# Reading a nanobody interface with a DUF3137 protein, edit by edit

A tyrosine stands out at this binding site, on a helix where nearby glycine and alanine leave room for a binder to approach closely. It belongs to the target, a DUF3137 domain-containing protein from Saprospirales. None of the nanobodies here has been made or assayed, so all structures and binding effects are predictions.

Target sequence: MPYSSRPIQLKNVAYELGMEYQAEDTWGLHTMLKDFKLFSRGGRRKITNLLSRKDGMLELDVRIFDYRFAVSTGKSARVFKQTVFYVQSKRLGLPQFLMKPETFFHKMGAWLGMDDIDFERYPKFSGQYLLKGDDEGYIRASFNEGVLQFFTIEKNWTMEGLNYYLILYRKNQLLLPSQIVDFYKKGMQLHQLLMAEGPG

Starting nanobody (VHH): DVQLVESGGGLVQAGGSLRLSCAASGFTVSDYYMYWGRQAPGKGREWVSGIVPNTDNTAYAKSVKGRFTISRDNAKNTLYLQMNNLKPEDTALYYCARVDKKVKGKTYWGQGTQVTVSS

Numbering runs sequentially along each chain, without an antibody scheme. The tyrosine is target Y138, and binder V99 rests against it and target A141. Binder Y33, Y35 and W47 cover the same helix, while Y35 and T107 hydrogen-bond to target D135. Farther out, binder K101 meets target A196, binder N57 hydrogen-bonds to target R121, and binder K65 pairs with target E120.

All edits are to the binder. Each candidate is compared with the parent sequence, meaning the best design so far.

## K101Q+T107H

Together, the CDR3 edits K101Q+T107H are expected to reduce affinity. In the parent sequence, K101 lies against target A196 and T107 hydrogen-bonds to target D135. The candidate cannot be placed reliably, so its contacts are unknown. Either the lost charge or the bulkier histidine could be responsible, and neither edit is kept.

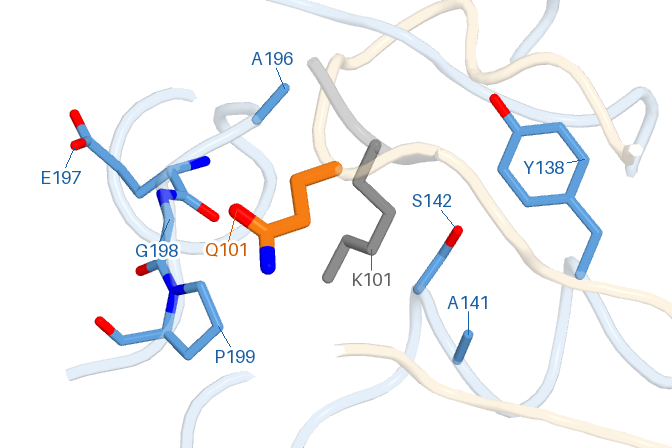
K101Q laid onto the parent's pose, with the old side chain gray, the new one orange and target residues, including Y138, S142 and A196, blue. These views use one predicted model apiece and draw its polar contacts as dashes; the discussion ignores those that don't recur across predictions.

## G105L

G105L, also in CDR3, is expected to reduce affinity. The glycine only grazes target G93 and Y138, and the leucine version has no dependable pose. The loop may need glycine's small size or backbone freedom here, so G105 stays.

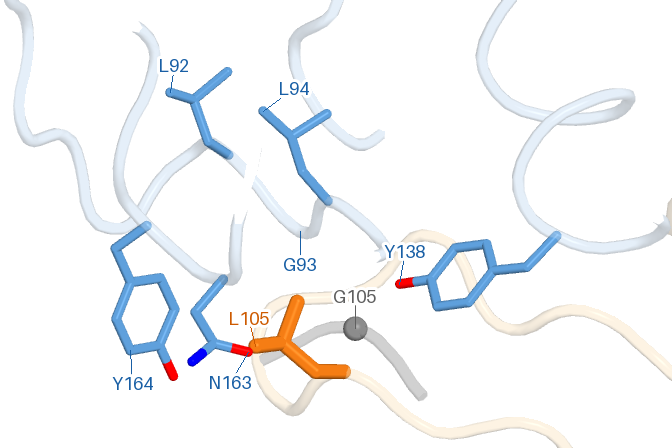
G105L beside target G93, Y138, N163 and Y164.

## K101R

K101R is expected to enhance affinity. Where lysine meets target A196, arginine settles against target S142, and elsewhere binder N57 loses its hydrogen bond to target R121. Arginine keeps the positive charge, and its broad, flat tip plausibly fits the helix better. This candidate becomes the parent sequence.

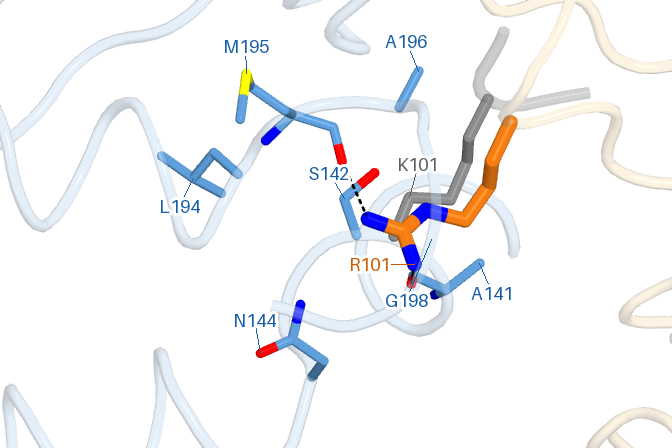
K101R among target A141, S142, M195 and A196.

## N57E

In CDR2, N57E is expected to reduce affinity. Asparagine now hardly reaches target R121, whereas glutamate packs against it and forms a salt bridge. Binder R101 also gains a salt bridge to target E197. These contacts do not explain the result, although the cost of stripping water from charged groups can outweigh their pairing. The edit is dropped.

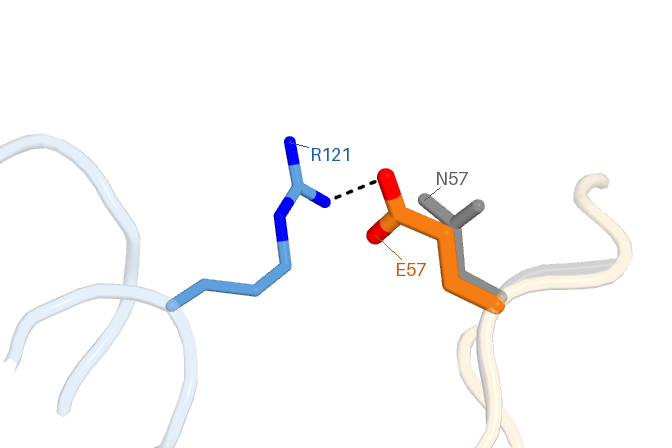
N57E next to target R121.

## G105V

With G105V, the expected effect is reduced affinity. In the current parent sequence, the G105 backbone hydrogen-bonds to target Y138. Valine replaces that bond with packing on target G93 and Y138, apparently a poor exchange. As with leucine, a side chain may interfere with the loop's preferred shape, and glycine is retained.

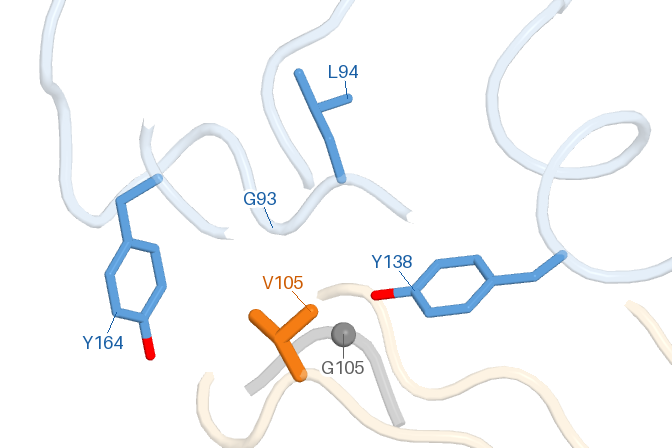
G105V with target G93, L94, Y138 and Y164.

## Y35P+N57P

Y35P+N57P is expected to reduce affinity sharply. Binder Y35 normally hydrogen-bonds to target D135 and covers target G137, while N57 only skims target R121. No trustworthy pose emerges with the prolines. Losing the tyrosine is a plausible cause, but either proline could also distort the nanobody's backbone. Both are discarded.

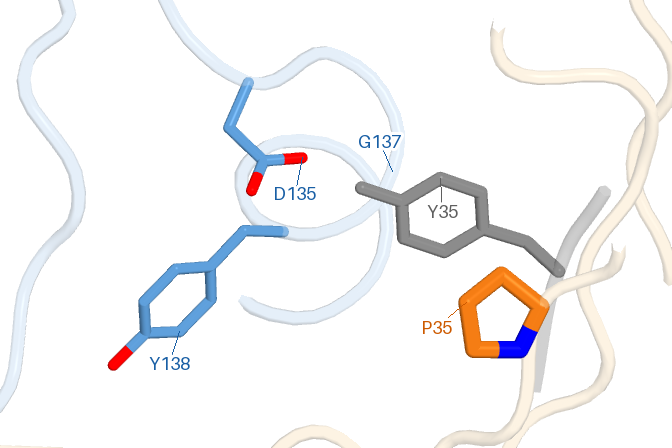
Y35P near target D135, G137 and Y138.

## N57Q

N57Q is expected to leave affinity about unchanged. Glutamine brushes target R121 as asparagine does, and adds only a faint touch on target E145. Either neutral amide seems acceptable at this peripheral position, and the parent sequence keeps N57.

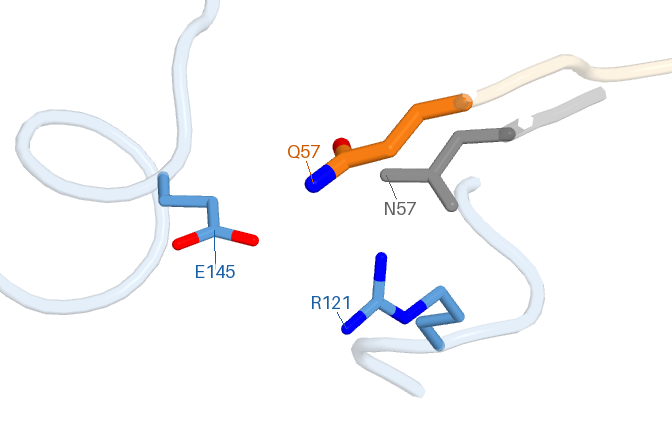
N57Q with target R121 and E145.

## K104P

Enhanced affinity is expected from K104P in CDR3. The lysine has no lasting target contact, and proline only just reaches target Y164. The larger change is next door, where binder V103 now packs against target K90, R91 and Y164, although G105 gives up its backbone bond to target Y138. Proline restricts backbone rotation and may hold the loop in a useful shape. K104P joins K101R in the parent sequence.

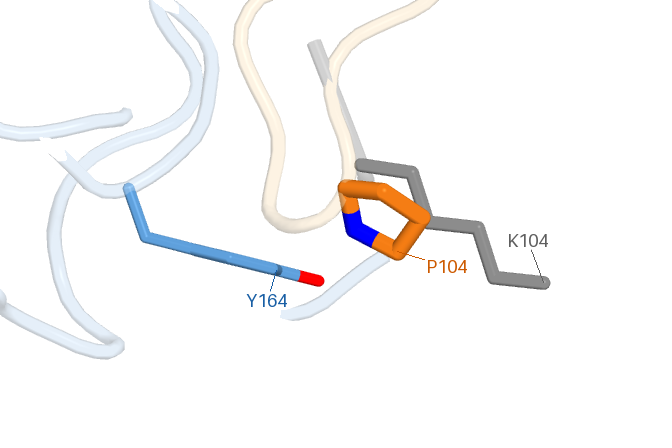
K104P beside target Y164.

## R101I+G105Q

A large reduction in affinity is expected for R101I+G105Q. By now R101 lies against target A141, S142 and E197, hydrogen-bonds to the target M195 backbone, and holds target E197 through both a backbone bond and a salt bridge. G105 lightly touches target G93 and Y138.

The candidate has no reliable pose and is set aside. Isoleucine cannot reproduce arginine's polar side-chain contacts, and glutamine adds bulk where leucine and valine fare poorly, so both edits may contribute.

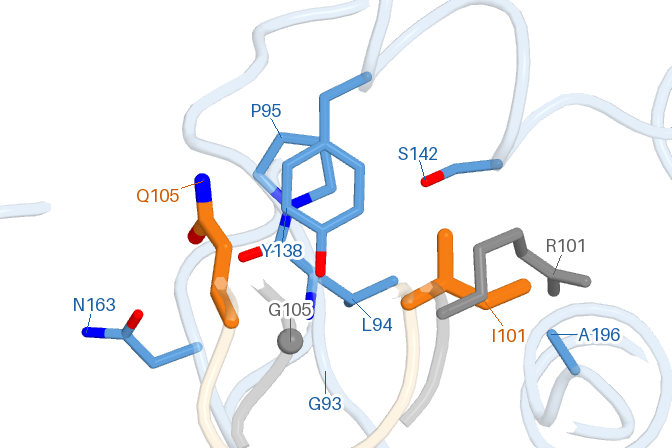
R101I+G105Q with target G93, Y138, S142 and A196.

## V99D

V99D is expected to reduce affinity greatly. Valine, near the start of CDR3, sits on target Y138 and A141, and the aspartate version cannot be positioned with confidence. Burying a carboxylate against a ring and a methyl group is probably costly, so V99 remains.

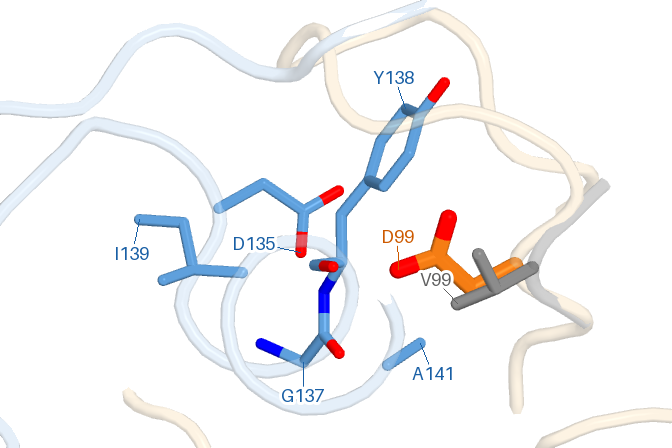
V99D laid onto the parent's pose, near target D135, Y138 and A141.

## V99M

The V99M candidate is expected to have reduced affinity. The nanobody adopts a different pose, in which methionine keeps valine's contact with target Y138 but leaves target A141 for G93, N163 and Y164. This suggests that a longer side chain fits the original space poorly even when it is nonpolar. The edit is not carried forward.

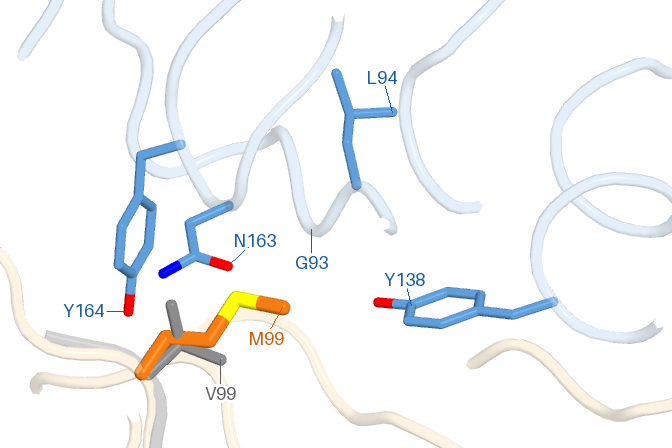
V99M with the old binder laid onto the new pose, near target G93, Y138, N163 and Y164.

## K102Y

K102Y is expected to reduce affinity. Lysine rests on G200 at the end of the target chain, while tyrosine lies on target G198 and P199. Aromatic rings often pack well on proline, so the contacts offer no clear explanation. Lost charge or flexibility may matter, and the parent sequence is unchanged.

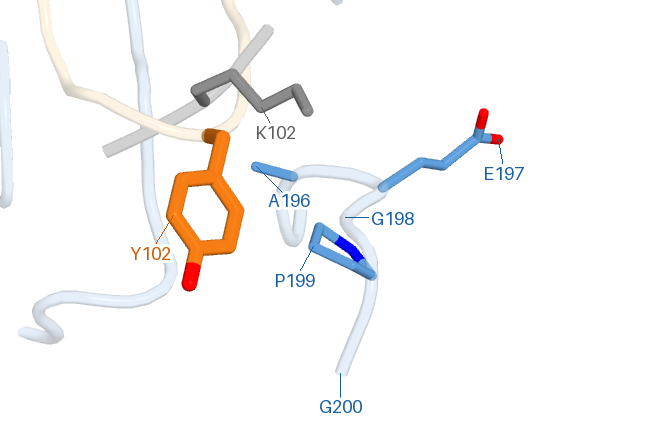
K102Y along target A196 through G200.

## R101E

Reversing a charge with R101E is expected to reduce affinity severely. Arginine spans target A141 and S142 on the helix and M195 and E197 on the tail, whereas the glutamate candidate finds no convincing pose. Its side chain cannot donate a hydrogen bond to a backbone carbonyl and would probably repel target E197. R101 stays, and this single edit supports a preference for a long, positive side chain.

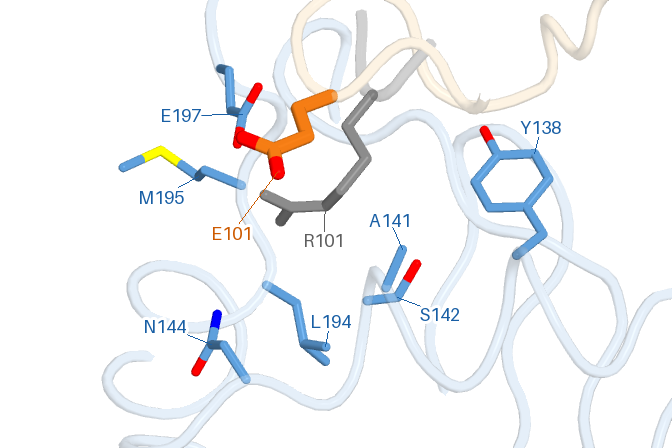
R101E laid onto the parent's pose, among target S142, M195 and E197.

## V99T

V99T is expected to reduce affinity by a wide margin. Threonine still meets target Y138 but loses valine's packing on target A141, and binder R101 loses its hydrogen bond to the target M195 backbone. The two side chains have nearly the same shape, which points to polarity as the problem. Valine is kept, with both polar replacements faring worse than methionine.

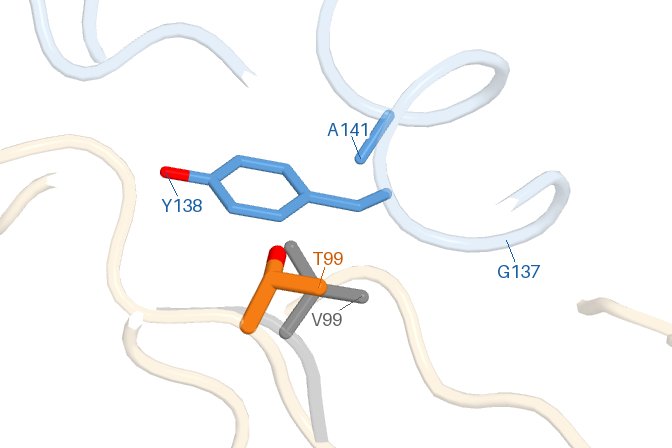
V99T against target G137, Y138 and A141.

## Y33P

For Y33P in CDR1, the expectation is reduced affinity. Tyrosine covers target G137 and A141, while proline reaches only A141. A broad ring can lie close to a helix where glycine leaves it exposed, and losing that cover likely hurts. Y33 is retained.

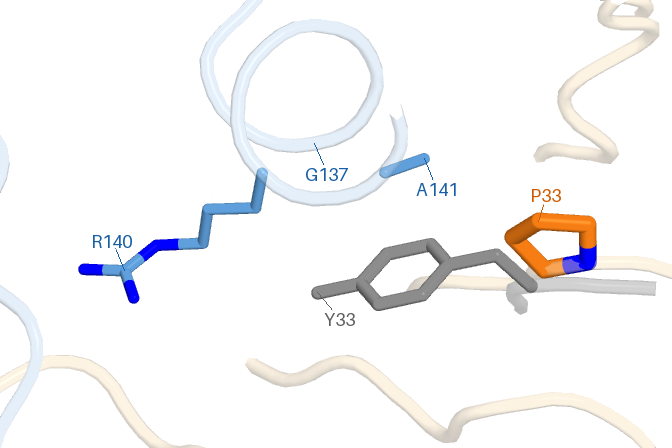
Y33P beside target G137, R140 and A141.

## K102R+K106G

The pair K102R+K106G is expected to enhance affinity. Position 102 moves from target G200 to lie along target A196, G198 and P199, while position 106 only grazes target Y138 before and after. Binder D31 gains a backbone-to-backbone hydrogen bond with target G200, binder P53 packs on that same glycine, and binder K62 forms a salt bridge with target D118. Binder V103 loses its packing on target K90, R91 and Y164.

Arginine may grip the tail better and glycine may let the loop adjust, but neither edit is tried alone. Both enter the parent sequence.

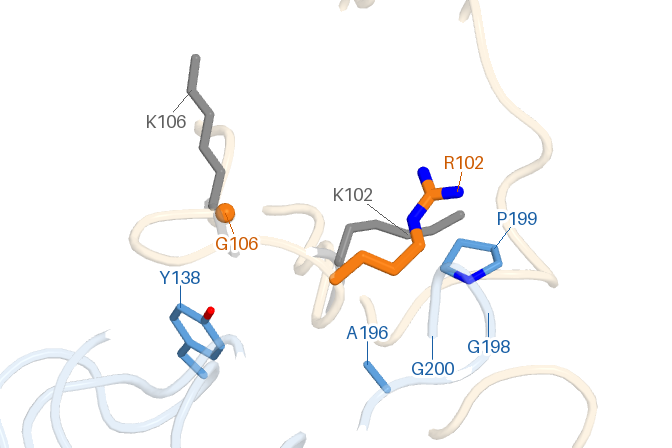
K102R+K106G with target Y138, A196, G198, P199 and G200.

## R102M+P104S

Reduced affinity is expected from R102M+P104S. Methionine keeps arginine's contacts with target A196 and G198 but trades target P199 for E197. P104 by now packs on target G93, N163 and Y164, of which serine retains only Y164. Binder K65 also stops packing on target E120, and R101 loses a backbone bond to target P199. A looser loop or the missing charge could account for this, and both edits are dropped.

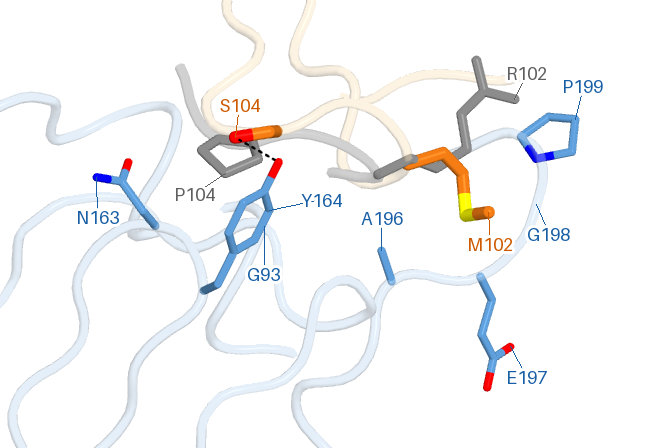
R102M+P104S near target G93, Y164, A196 and P199.

## T107V

T107V is expected to make little difference to affinity. Valine gives up threonine's hydrogen bond to target D135 and packs on target Y138 instead. Binder N57 gains packing on target R121 and G105 regains its backbone bond to target Y138, while R101 loses its packing on target A141. The changes appear to cancel, and T107 stays.

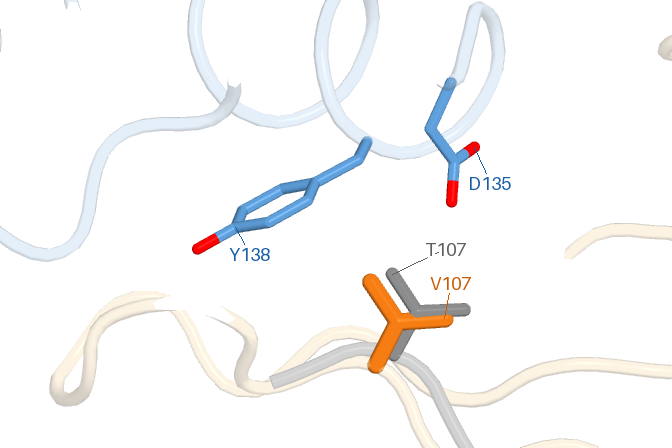
T107V with target D135 and Y138.

## What this target wants from a binder

The best design carries K101R+K102R+K104P+K106G, a combination expected to enhance affinity greatly over the start, and its interface is predicted with confidence.

Final sequence: DVQLVESGGGLVQAGGSLRLSCAASGFTVSDYYMYWGRQAPGKGREWVSGIVPNTDNTAYAKSVKGRFTISRDNAKNTLYLQMNNLKPEDTALYYCARVDRRVPGGTYWGQGTQVTVSS

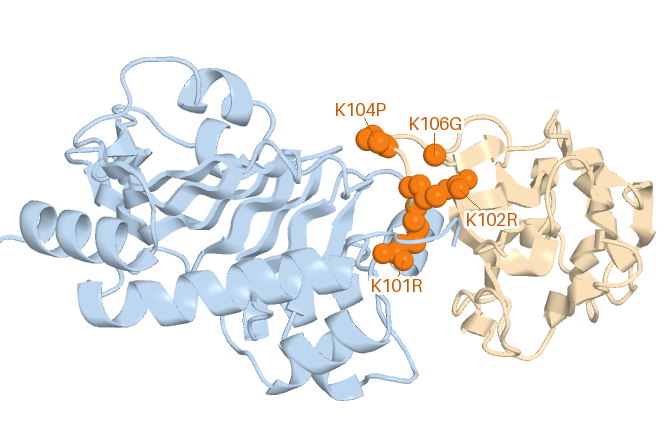
The final complex, with the target pale blue, the binder pale orange and side chains that differ from the start as orange spheres.

On the target helix, the predictions favor close nonpolar packing. Binder Y33, Y35 and W47 cover target G137 with aromatic rings, and Y35 also bonds to target D135, though W47 is never varied. Binder position 99 wants a compact hydrophobe against target Y138 and A141, with valine the best of those tried.

Along the target's tail, the predictions favor long, positive side chains at binder positions 101 and 102. In the final model, R101 links target A141 and S142 to the backbone of target L194 and P199, and R102 lies along the tail. Proline suits binder position 104, near target Y164, and glycine suits 105. R102 and G106 are supported only as a pair, while glutamine at 57 and valine at 107 are tolerated.

The predictions argue against polar or longer residues at binder position 99, negative charge at 101, added bulk at 105 and proline in place of the interface tyrosines. They also caution against trusting a contact on sight, since N57E adds salt bridges and is still expected to reduce affinity.